The target was a type II toxin-antitoxin system RelE/ParE family toxin from Gammaproteobacteria.

Target sequence: MEIKWLRKAIANIEAEFRYIAEEHPQAAERFINEVWRLTQLLKEQPAMGQEGRVPETRELILHNYPYIIPYRVRNNTIQVLRVFHSHRRTPTKW

Starting nanobody, numbered sequentially along the chain: DVQLQESGGGLVQAGGSLRLSCAASGSSVVLLIMGWWRQAPGKEREFVARITSSGSTYLADSVKGRFTISIDSAENTLALQMNRLKPEDTAVYYCFARFVEQYWGQGTQVTVSS

Here is the predicted structure of the unmutated complex.
């Protein structure tokens, strides 16, 4: 099963990487490593995330990093919809 | 997928300079980290340098002061300027880049003769 990163998810990851890297470049790289590891697990277990706020989506929660990764499975593809920090801002819709 | 193409390798005398380039093509993804690793015959692949999309650089101690890493954002190419080359810099130099996934080039040979 393949991973497809939607444009908004790519923008989220780039923005978070830059935000963290301003003060902690090594922490930014660890963030990317953790995202990579969890998406590899998703390839093997597409249903591992909890049921999402939006119908037909699931959410992967990074406990060591307070991030939520909403995704959906479509046409044998895991589509990553967003990546956002759970406590940084007022929650928004996906 | 992203494909990486190295160029600029070759034979140079000790004390000389070379400039390696790495061009990325393929999928339209944002590359967050780009860099270089090298492998000398009979040795394990070792880190040389990396640069992030925010401009932060890291260089291995063995090349600090001699090598410079940069990105040409207009051409979306990575460069490694190698000055004061030594015979121990002889290796195949591999470009790497990543968004979340990692991508590797096929390598370019750098040979430094005494």
């Amino acid at each position: 099963m393949e991973i497809k990163w939607l444009r908004k998810a790519i923008a989220n990851i780039e923005a978070e990487f830059r935000y963290i890297a301003e003060e902690h470049p090594q922490a930014a790289e660890r963030f990317i490593n953790e995202v990579w590891r969890l998406t590899q697990l998703l390839k093997e277990q597409p249903a591992m995330g909890q049921e999402g706020r939006v119908p037909e989506t699931r959410e992967l929660i990074l406990h060591n990093y307070p991030y939520i990764i909403p995704y959906r499975v479509r046409n044998n593809t895991i589509q990553v919809l967003r990546v956002f920090h759970s406590h940084r801002r007022t929650p928004t819709k996906w | 997928d992203v494909q990486l193409q190295e160029s600029g390798g070759g034979l140079v005398q000790a004390g000389g300079s070379l400039r390696l380039s790495c061009a990325a093509s393929g999928s339209s993804v944002v590359l967050l980290i780009m860099g270089w690793w090298r492998q000398a015959p009979g040795k394990e692949r070792e880190f040389v340098a990396r640069i992030t999309s925010s401009g932060s650089t890291y260089l291995a101690d063995s090349v600090k002061g001699r090598f410079t890493i940069s990105i040409d954002s207009a051409e979306n190419t990575l460069a490694l300027q190698m000055n004061r080359l030594k015979p121990e810099d002889t290796a195949v130099y591999y470009c790497f880049a990543r968004f979340v996934e990692q991508y590797w080039g096929q390598g370019t040979q750098v040979t430094v003769s005494s």

Every structure and outcome here came from computational prediction, and none was measured in an experiment.

## Candidate 1: positions 53 and 100

Ser53 to Arg in CDR2, combined with Val100 to Lys in CDR3, was predicted to bind far worse than the starting design. Ser53 had grazed the target's Phe17, while Val100 had nestled against its Trp5, Val35 and Trp36. A charge on that hydrophobic patch could be costly, but the variant had no reliable placement, and neither substitution could be blamed alone.

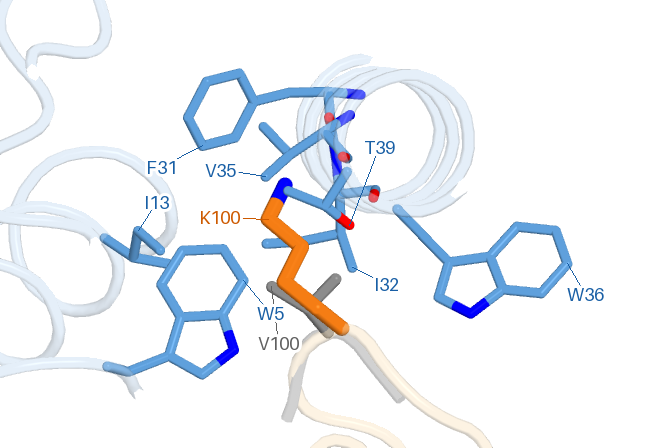
Val100 to Lys, overlaid on the earlier pose near target Trp5, Val35 and Trp36, with the old side chain gray, the new one orange and target residues blue. Throughout, dashed lines are the polar contacts of just the one model drawn; the text follows the consensus of the predictions, so the two can differ.

## Candidate 2: positions 50 and 53

Arg50 to Tyr with Ser53 to Trp, both in CDR2, gave a much poorer predicted binder. Arg50 had formed a salt bridge with the target's Glu29, which neutral tyrosine could not reproduce, and tryptophan added considerable bulk near target Phe17. Either might explain why no dependable complex emerged.

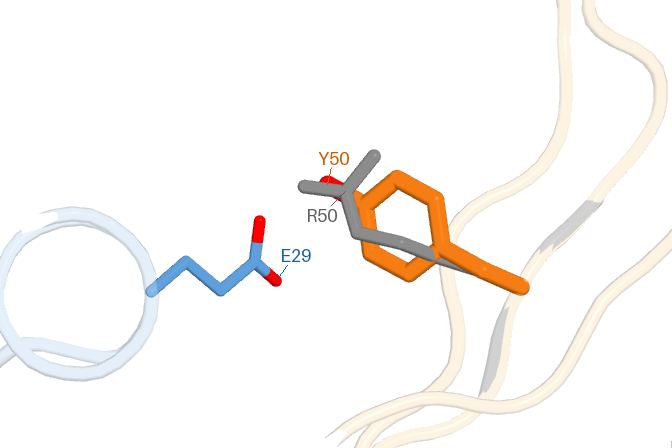
Arg50 to Tyr, overlaid on the earlier pose beside target Glu29.

## Candidate 3: position 100

Val100 to Ala was predicted to diminish binding sharply. Alanine kept the position nonpolar but lacked the branched methyl groups that had met the target's Trp5, Val35 and Trp36. The binding mode became uncertain, suggesting that this patch needed enough hydrocarbon to cover it.

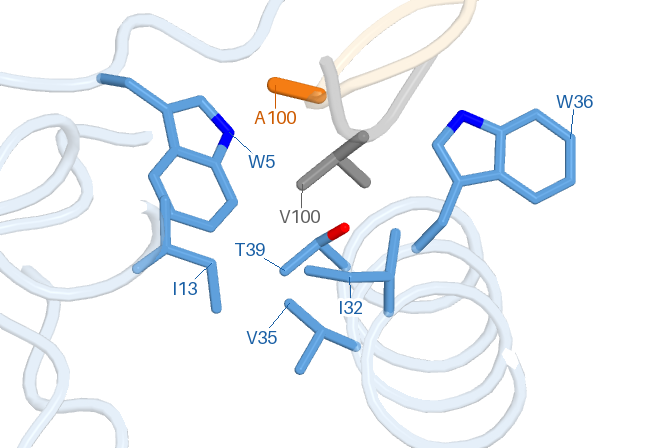
Val100 to Ala among target Trp5, Val35 and Trp36.

## Candidate 4: position 100

With Val100 to Ser, the nanobody was predicted to bind far worse and could not be placed with confidence. Serine offered the same target tryptophans a small, polar side chain. Like alanine, it probably left their surface poorly covered, and its hydroxyl would have been costly to bury.

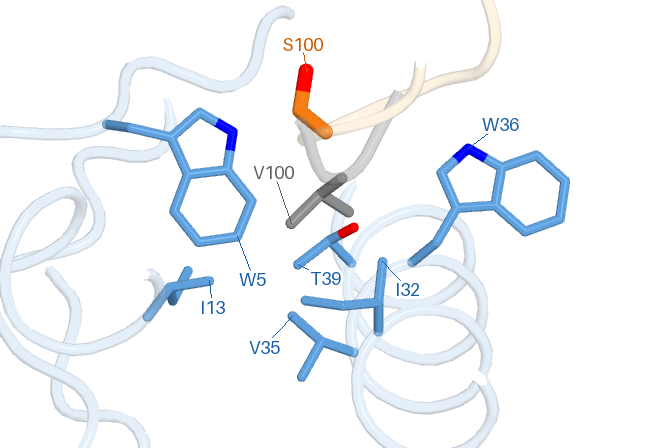
Val100 to Ser, overlaid on the earlier pose near target Trp5, Val35 and Trp36.

## Candidate 5: position 98

Arg98 to Trp in CDR3 made a far poorer predicted binder. The arginine had hydrogen-bonded to Asn33 on a target helix. Tryptophan can also donate a hydrogen bond, but its rigid ring may have been unable to match arginine's reach and angle. No trustworthy arrangement was found.

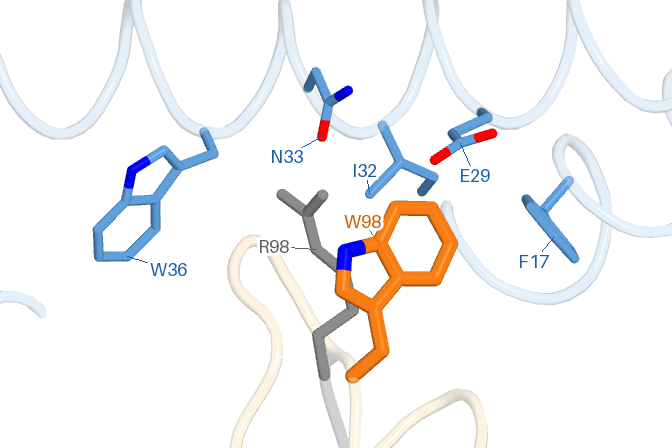
Arg98 to Trp near target Ile32, Asn33 and Trp36.

## Candidate 6: position 33

A large drop in predicted binding followed Ile33 to Ala in CDR1. The isoleucine had rested against the target's Phe17 and Glu29. Trimming it to a methyl group plausibly left a gap beside the aromatic ring, although the model was too uncertain to show this.

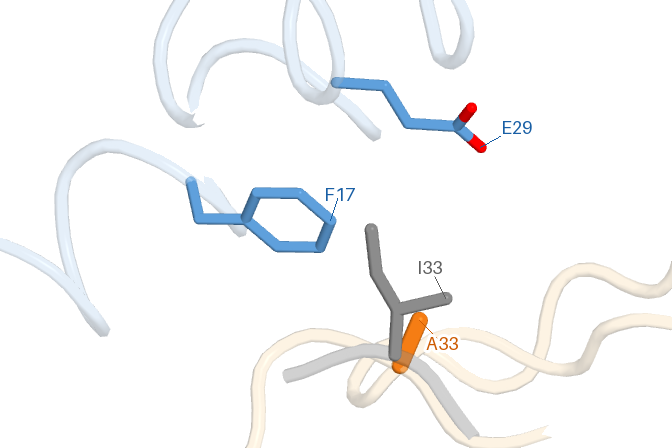
Ile33 to Ala, overlaid on the earlier pose by target Phe17 and Glu29.

## Candidate 7: position 53

Ser53 to Gln was predicted to bind much worse, with no well-defined complex. The serine's faint contact with target Phe17 did little to explain so large an effect. Every replacement tried here was bigger than serine, so space may have been tight, but only glutamine was tested alone.

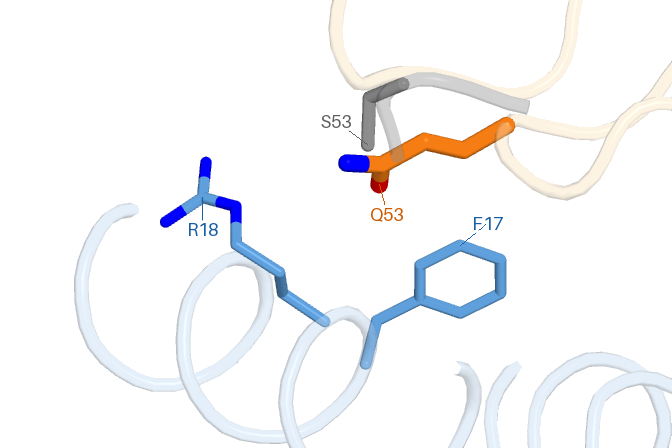
Ser53 to Gln near target Phe17 and Arg18.

## Candidate 8: position 33

Ile33 to Pro was predicted to diminish binding greatly, and the nanobody's position was unresolved. Like alanine, proline lacked the reach that had brought isoleucine to the target's Phe17 and Glu29. It also removed a backbone NH and may have strained the end of CDR1.

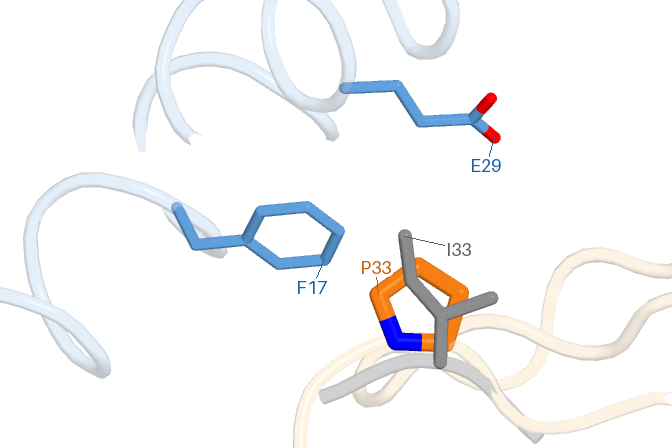
Ile33 to Pro, overlaid on the earlier pose by target Phe17 and Glu29.

## Candidate 9: position 56

Ser56 to Arg in CDR2 was predicted to bind better and became the running best. The serine had brushed target Pro25, whereas the arginine made no persistent contact. Elsewhere, the binder's Arg50 stopped lying against target Glu29, and its Glu101 lost a hydrogen bond to target Trp5. These changes did not explain the gain.

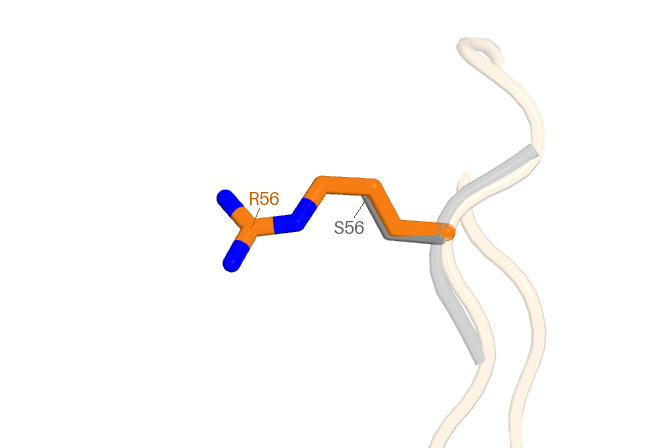
Ser56 to Arg, with the old binder overlaid on the new pose and no target residue near enough to draw.

## Candidate 10: position 101

Glu101 to Asp in CDR3 was a far poorer predicted binder than the running best. In that design, the glutamate lay against target Trp5 and hydrogen-bonded to its backbone. Aspartate kept the charge but was a methylene shorter, perhaps offering the ring too little nonpolar surface. Its placement was unreliable.

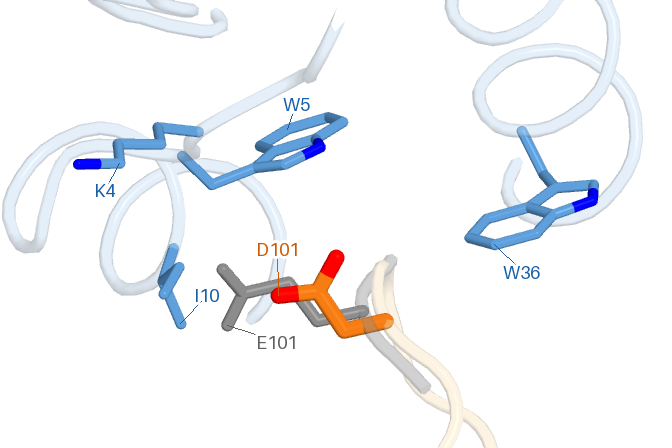
Glu101 to Asp near target Lys4, Trp5 and Trp36.

## Candidate 11: position 98

Arg98 to Lys was predicted to bind far worse, leaving the complex ill-defined. In the running best, the arginine both hydrogen-bonded to target Asn33 and leaned on target Trp36. Lysine preserved the positive charge, so the loss pointed to the flat guanidinium group, which can donate hydrogen bonds while lying against an aromatic ring.

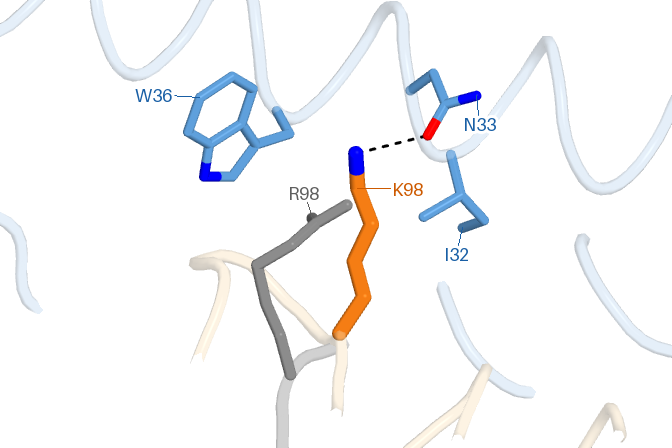
Arg98 to Lys beside target Asn33 and Trp36.

## Candidate 12: positions 54 and 101

Ser54 to Asp in CDR2 and Glu101 to Lys in CDR3 were together predicted to diminish binding severely. Ser54 had hydrogen-bonded to target Glu29 through its backbone and side chain, and aspartate would have set like charges together. Lysine reversed the charge beside target Trp5. No credible complex emerged, and the two effects could not be separated.

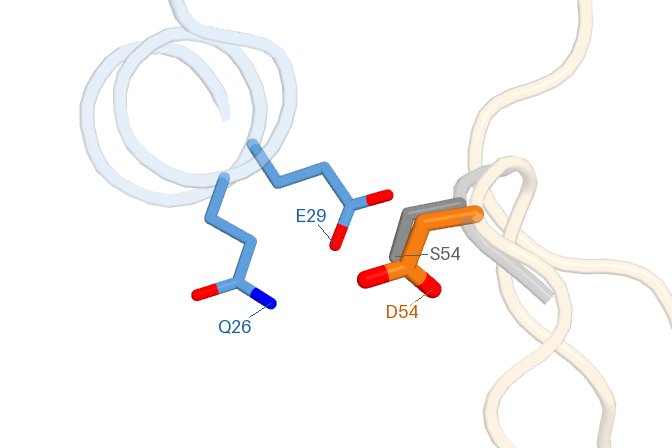
Ser54 to Asp, overlaid on the earlier pose near target Gln26 and Glu29.

## Candidate 13: position 98

Arg98 to Gly yielded a much poorer predicted binder with no settled orientation. Without a side chain, the position had nothing to offer the target's Asn33 or Trp36. Glycine may also have loosened CDR3.

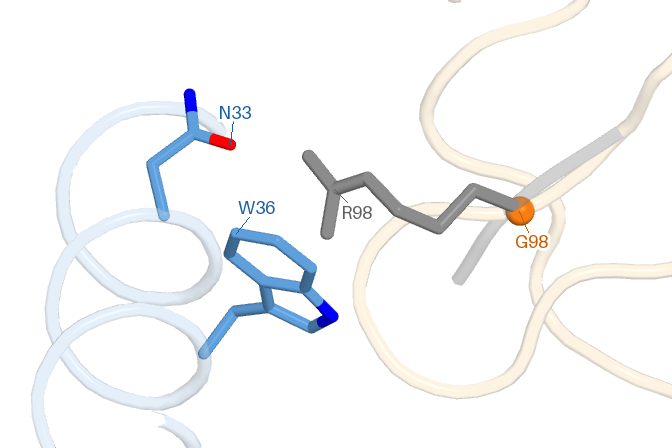
Arg98 to Gly, overlaid on the earlier pose near target Asn33 and Trp36.

## Candidate 14: positions 28 and 98

Ser28 to Asn in CDR1, paired with Arg98 to Phe, was predicted to bind far worse. Ser28 had only skimmed target Glu14. Phenylalanine might have stacked on target Trp36, but its ring could not replace the hydrogen bond to Asn33. The uncertain complex echoed earlier substitutions at position 98, though Asn28 could have contributed.

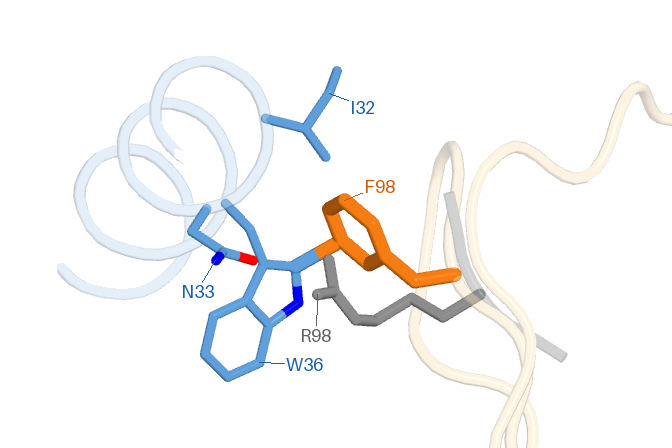
Arg98 to Phe near target Ile32, Asn33 and Trp36.

## Candidate 15: position 102

Gln102 to Glu in CDR3 was predicted to boost binding, and it joined Arg56 in the running best. The glutamine had no lasting contact with the target, whereas the glutamate settled against Trp36. The side chains are similar in shape, so the new charge may have repositioned this one and covered more of the ring.

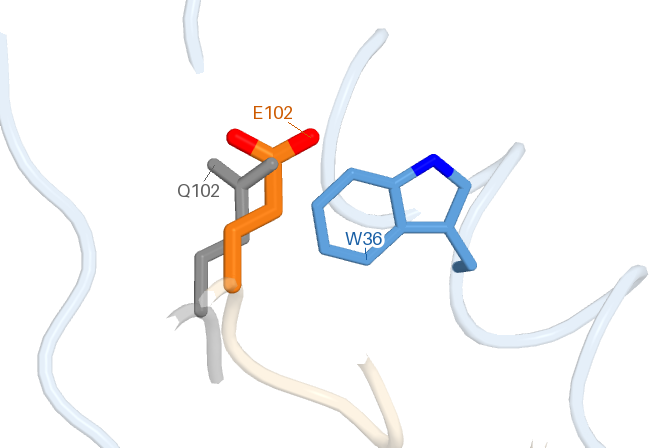
Gln102 to Glu beside target Trp36.

## Candidate 16: position 101

Glu101 to Ile left predicted binding about the same, and the running best kept its glutamate. Both side chains lay against target Trp5. Set beside the aspartate result, this suggested that nonpolar contact with the ring mattered more than negative charge.

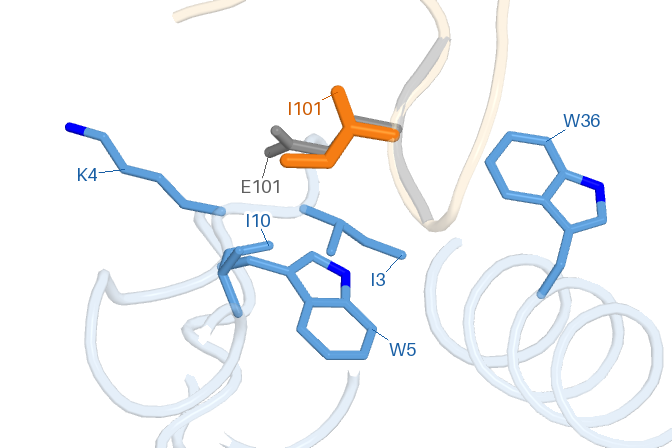
Glu101 to Ile near target Ile3, Lys4 and Trp5.

## Candidate 17: position 29

Val29 to Gly in CDR1 was predicted to bind much worse. A glancing contact with target Glu14 gave way to one with Ile10, and the nanobody shifted. Its Arg50 regained the salt bridge to target Glu29, while Thr52 met target Phe17 and Arg56 met target Pro25. However, Val30 left Phe17, Leu32 left Glu29, and Thr52 lost its hydrogen bond to Glu29. The valine may have mattered mainly by holding the loop in shape.

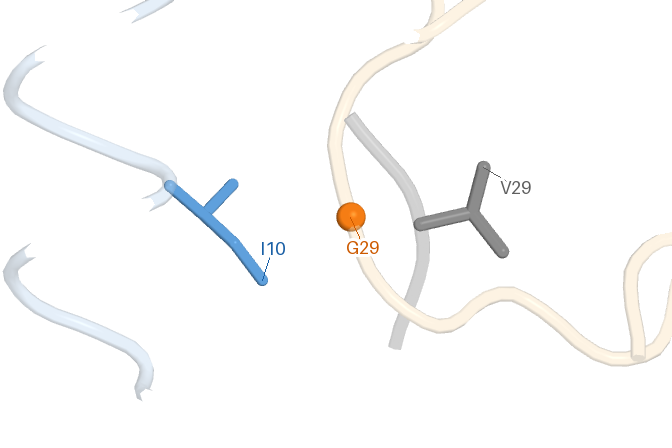
Val29 to Gly near target Ile10, with the old binder overlaid on the new pose.

## Candidate 18: position 98

Arg98 to Val was a far poorer predicted binder, and its location on the target was doubtful. Valine's short side chain could not hydrogen-bond to target Asn33 and probably fell short of Trp36. Like the other replacements here, it lacked arginine's combination of reach, flatness and hydrogen-bond donors.

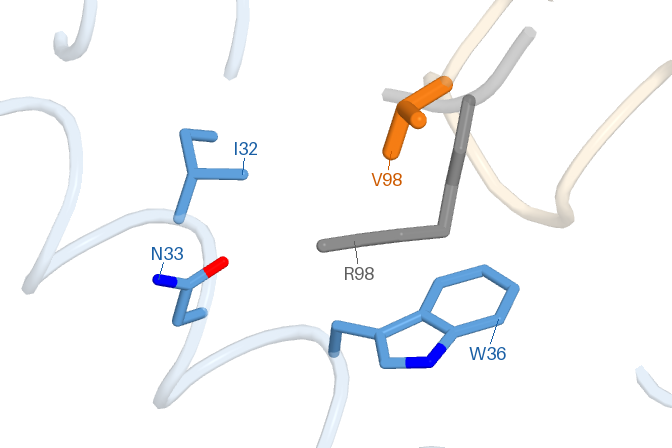
Arg98 to Val near target Asn33 and Trp36.

## Candidate 19: positions 30 and 57

Val30 to Asp in CDR1, with Thr57 to Ile in CDR2, was predicted to bind better, and both were carried forward. Val30 had pressed against the target's Glu14 and Phe17, whereas the aspartate only brushed Phe17. The binder's Leu31 now covered target Glu14, Phe17 and Arg18, while its Leu32 withdrew from Phe17, Glu29 and Ile32. Position 57 made no stable contact before or after. The rearranged CDR1 may have fitted the helix better, but neither substitution was tested alone.

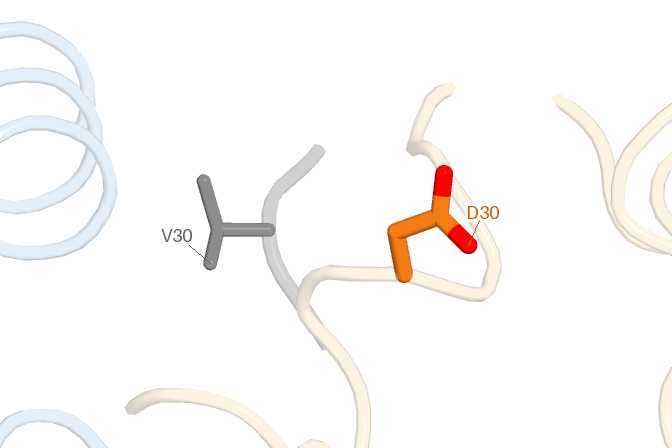
Val30 to Asp, with the old binder overlaid on the new pose and no target residue within drawing range.

## The final design

Candidate 19 was the overall best, combining Val30 to Asp, Ser56 to Arg, Thr57 to Ile and Gln102 to Glu. It was predicted to bind far better than the starting design, with a confidently modelled interface.

Final sequence: DVQLQESGGGLVQAGGSLRLSCAASGSSVDLLIMGWWRQAPGKEREFVARITSSGRIYLADSVKGRFTISIDSAENTLALQMNRLKPEDTAVYYCFARFVEEYWGQGTQVTVSS

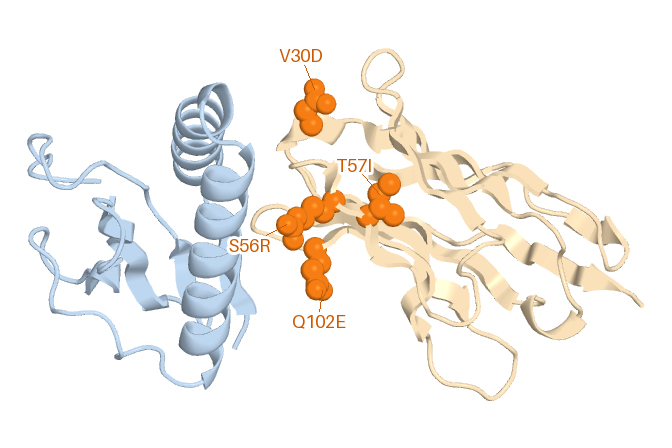
The final complex, with the target pale blue, the binder pale orange and side chains that differ from the start as orange spheres.

The predictions favored nonpolar cover for the target's exposed hydrophobic residues. The binder's Phe99, never varied, lay against target Ile13, Glu14, Phe17 and Ile32, and Leu31 covered Glu14, Phe17 and Arg18. Position 100, finally against target Trp5 and Ile13, favored valine over smaller residues. Position 101 accepted glutamate or isoleucine beside Trp5, and position 102 favored glutamate over glutamine beside Trp36.

The favored polar anchors were Arg98, which linked target Asn33 and Trp36, and the small hydroxyl-bearing Thr52, Ser53 and Ser54, which hydrogen-bonded to target Glu29.

The predictions argued against replacing the binder's Arg98, even with lysine, shrinking Val100, shortening Glu101 to aspartate or enlarging Ser53. An acid at position 54 was suspect, though tested only in a pair. They also favored keeping Val29 and Ile33, even though neither was a main contact in the final complex.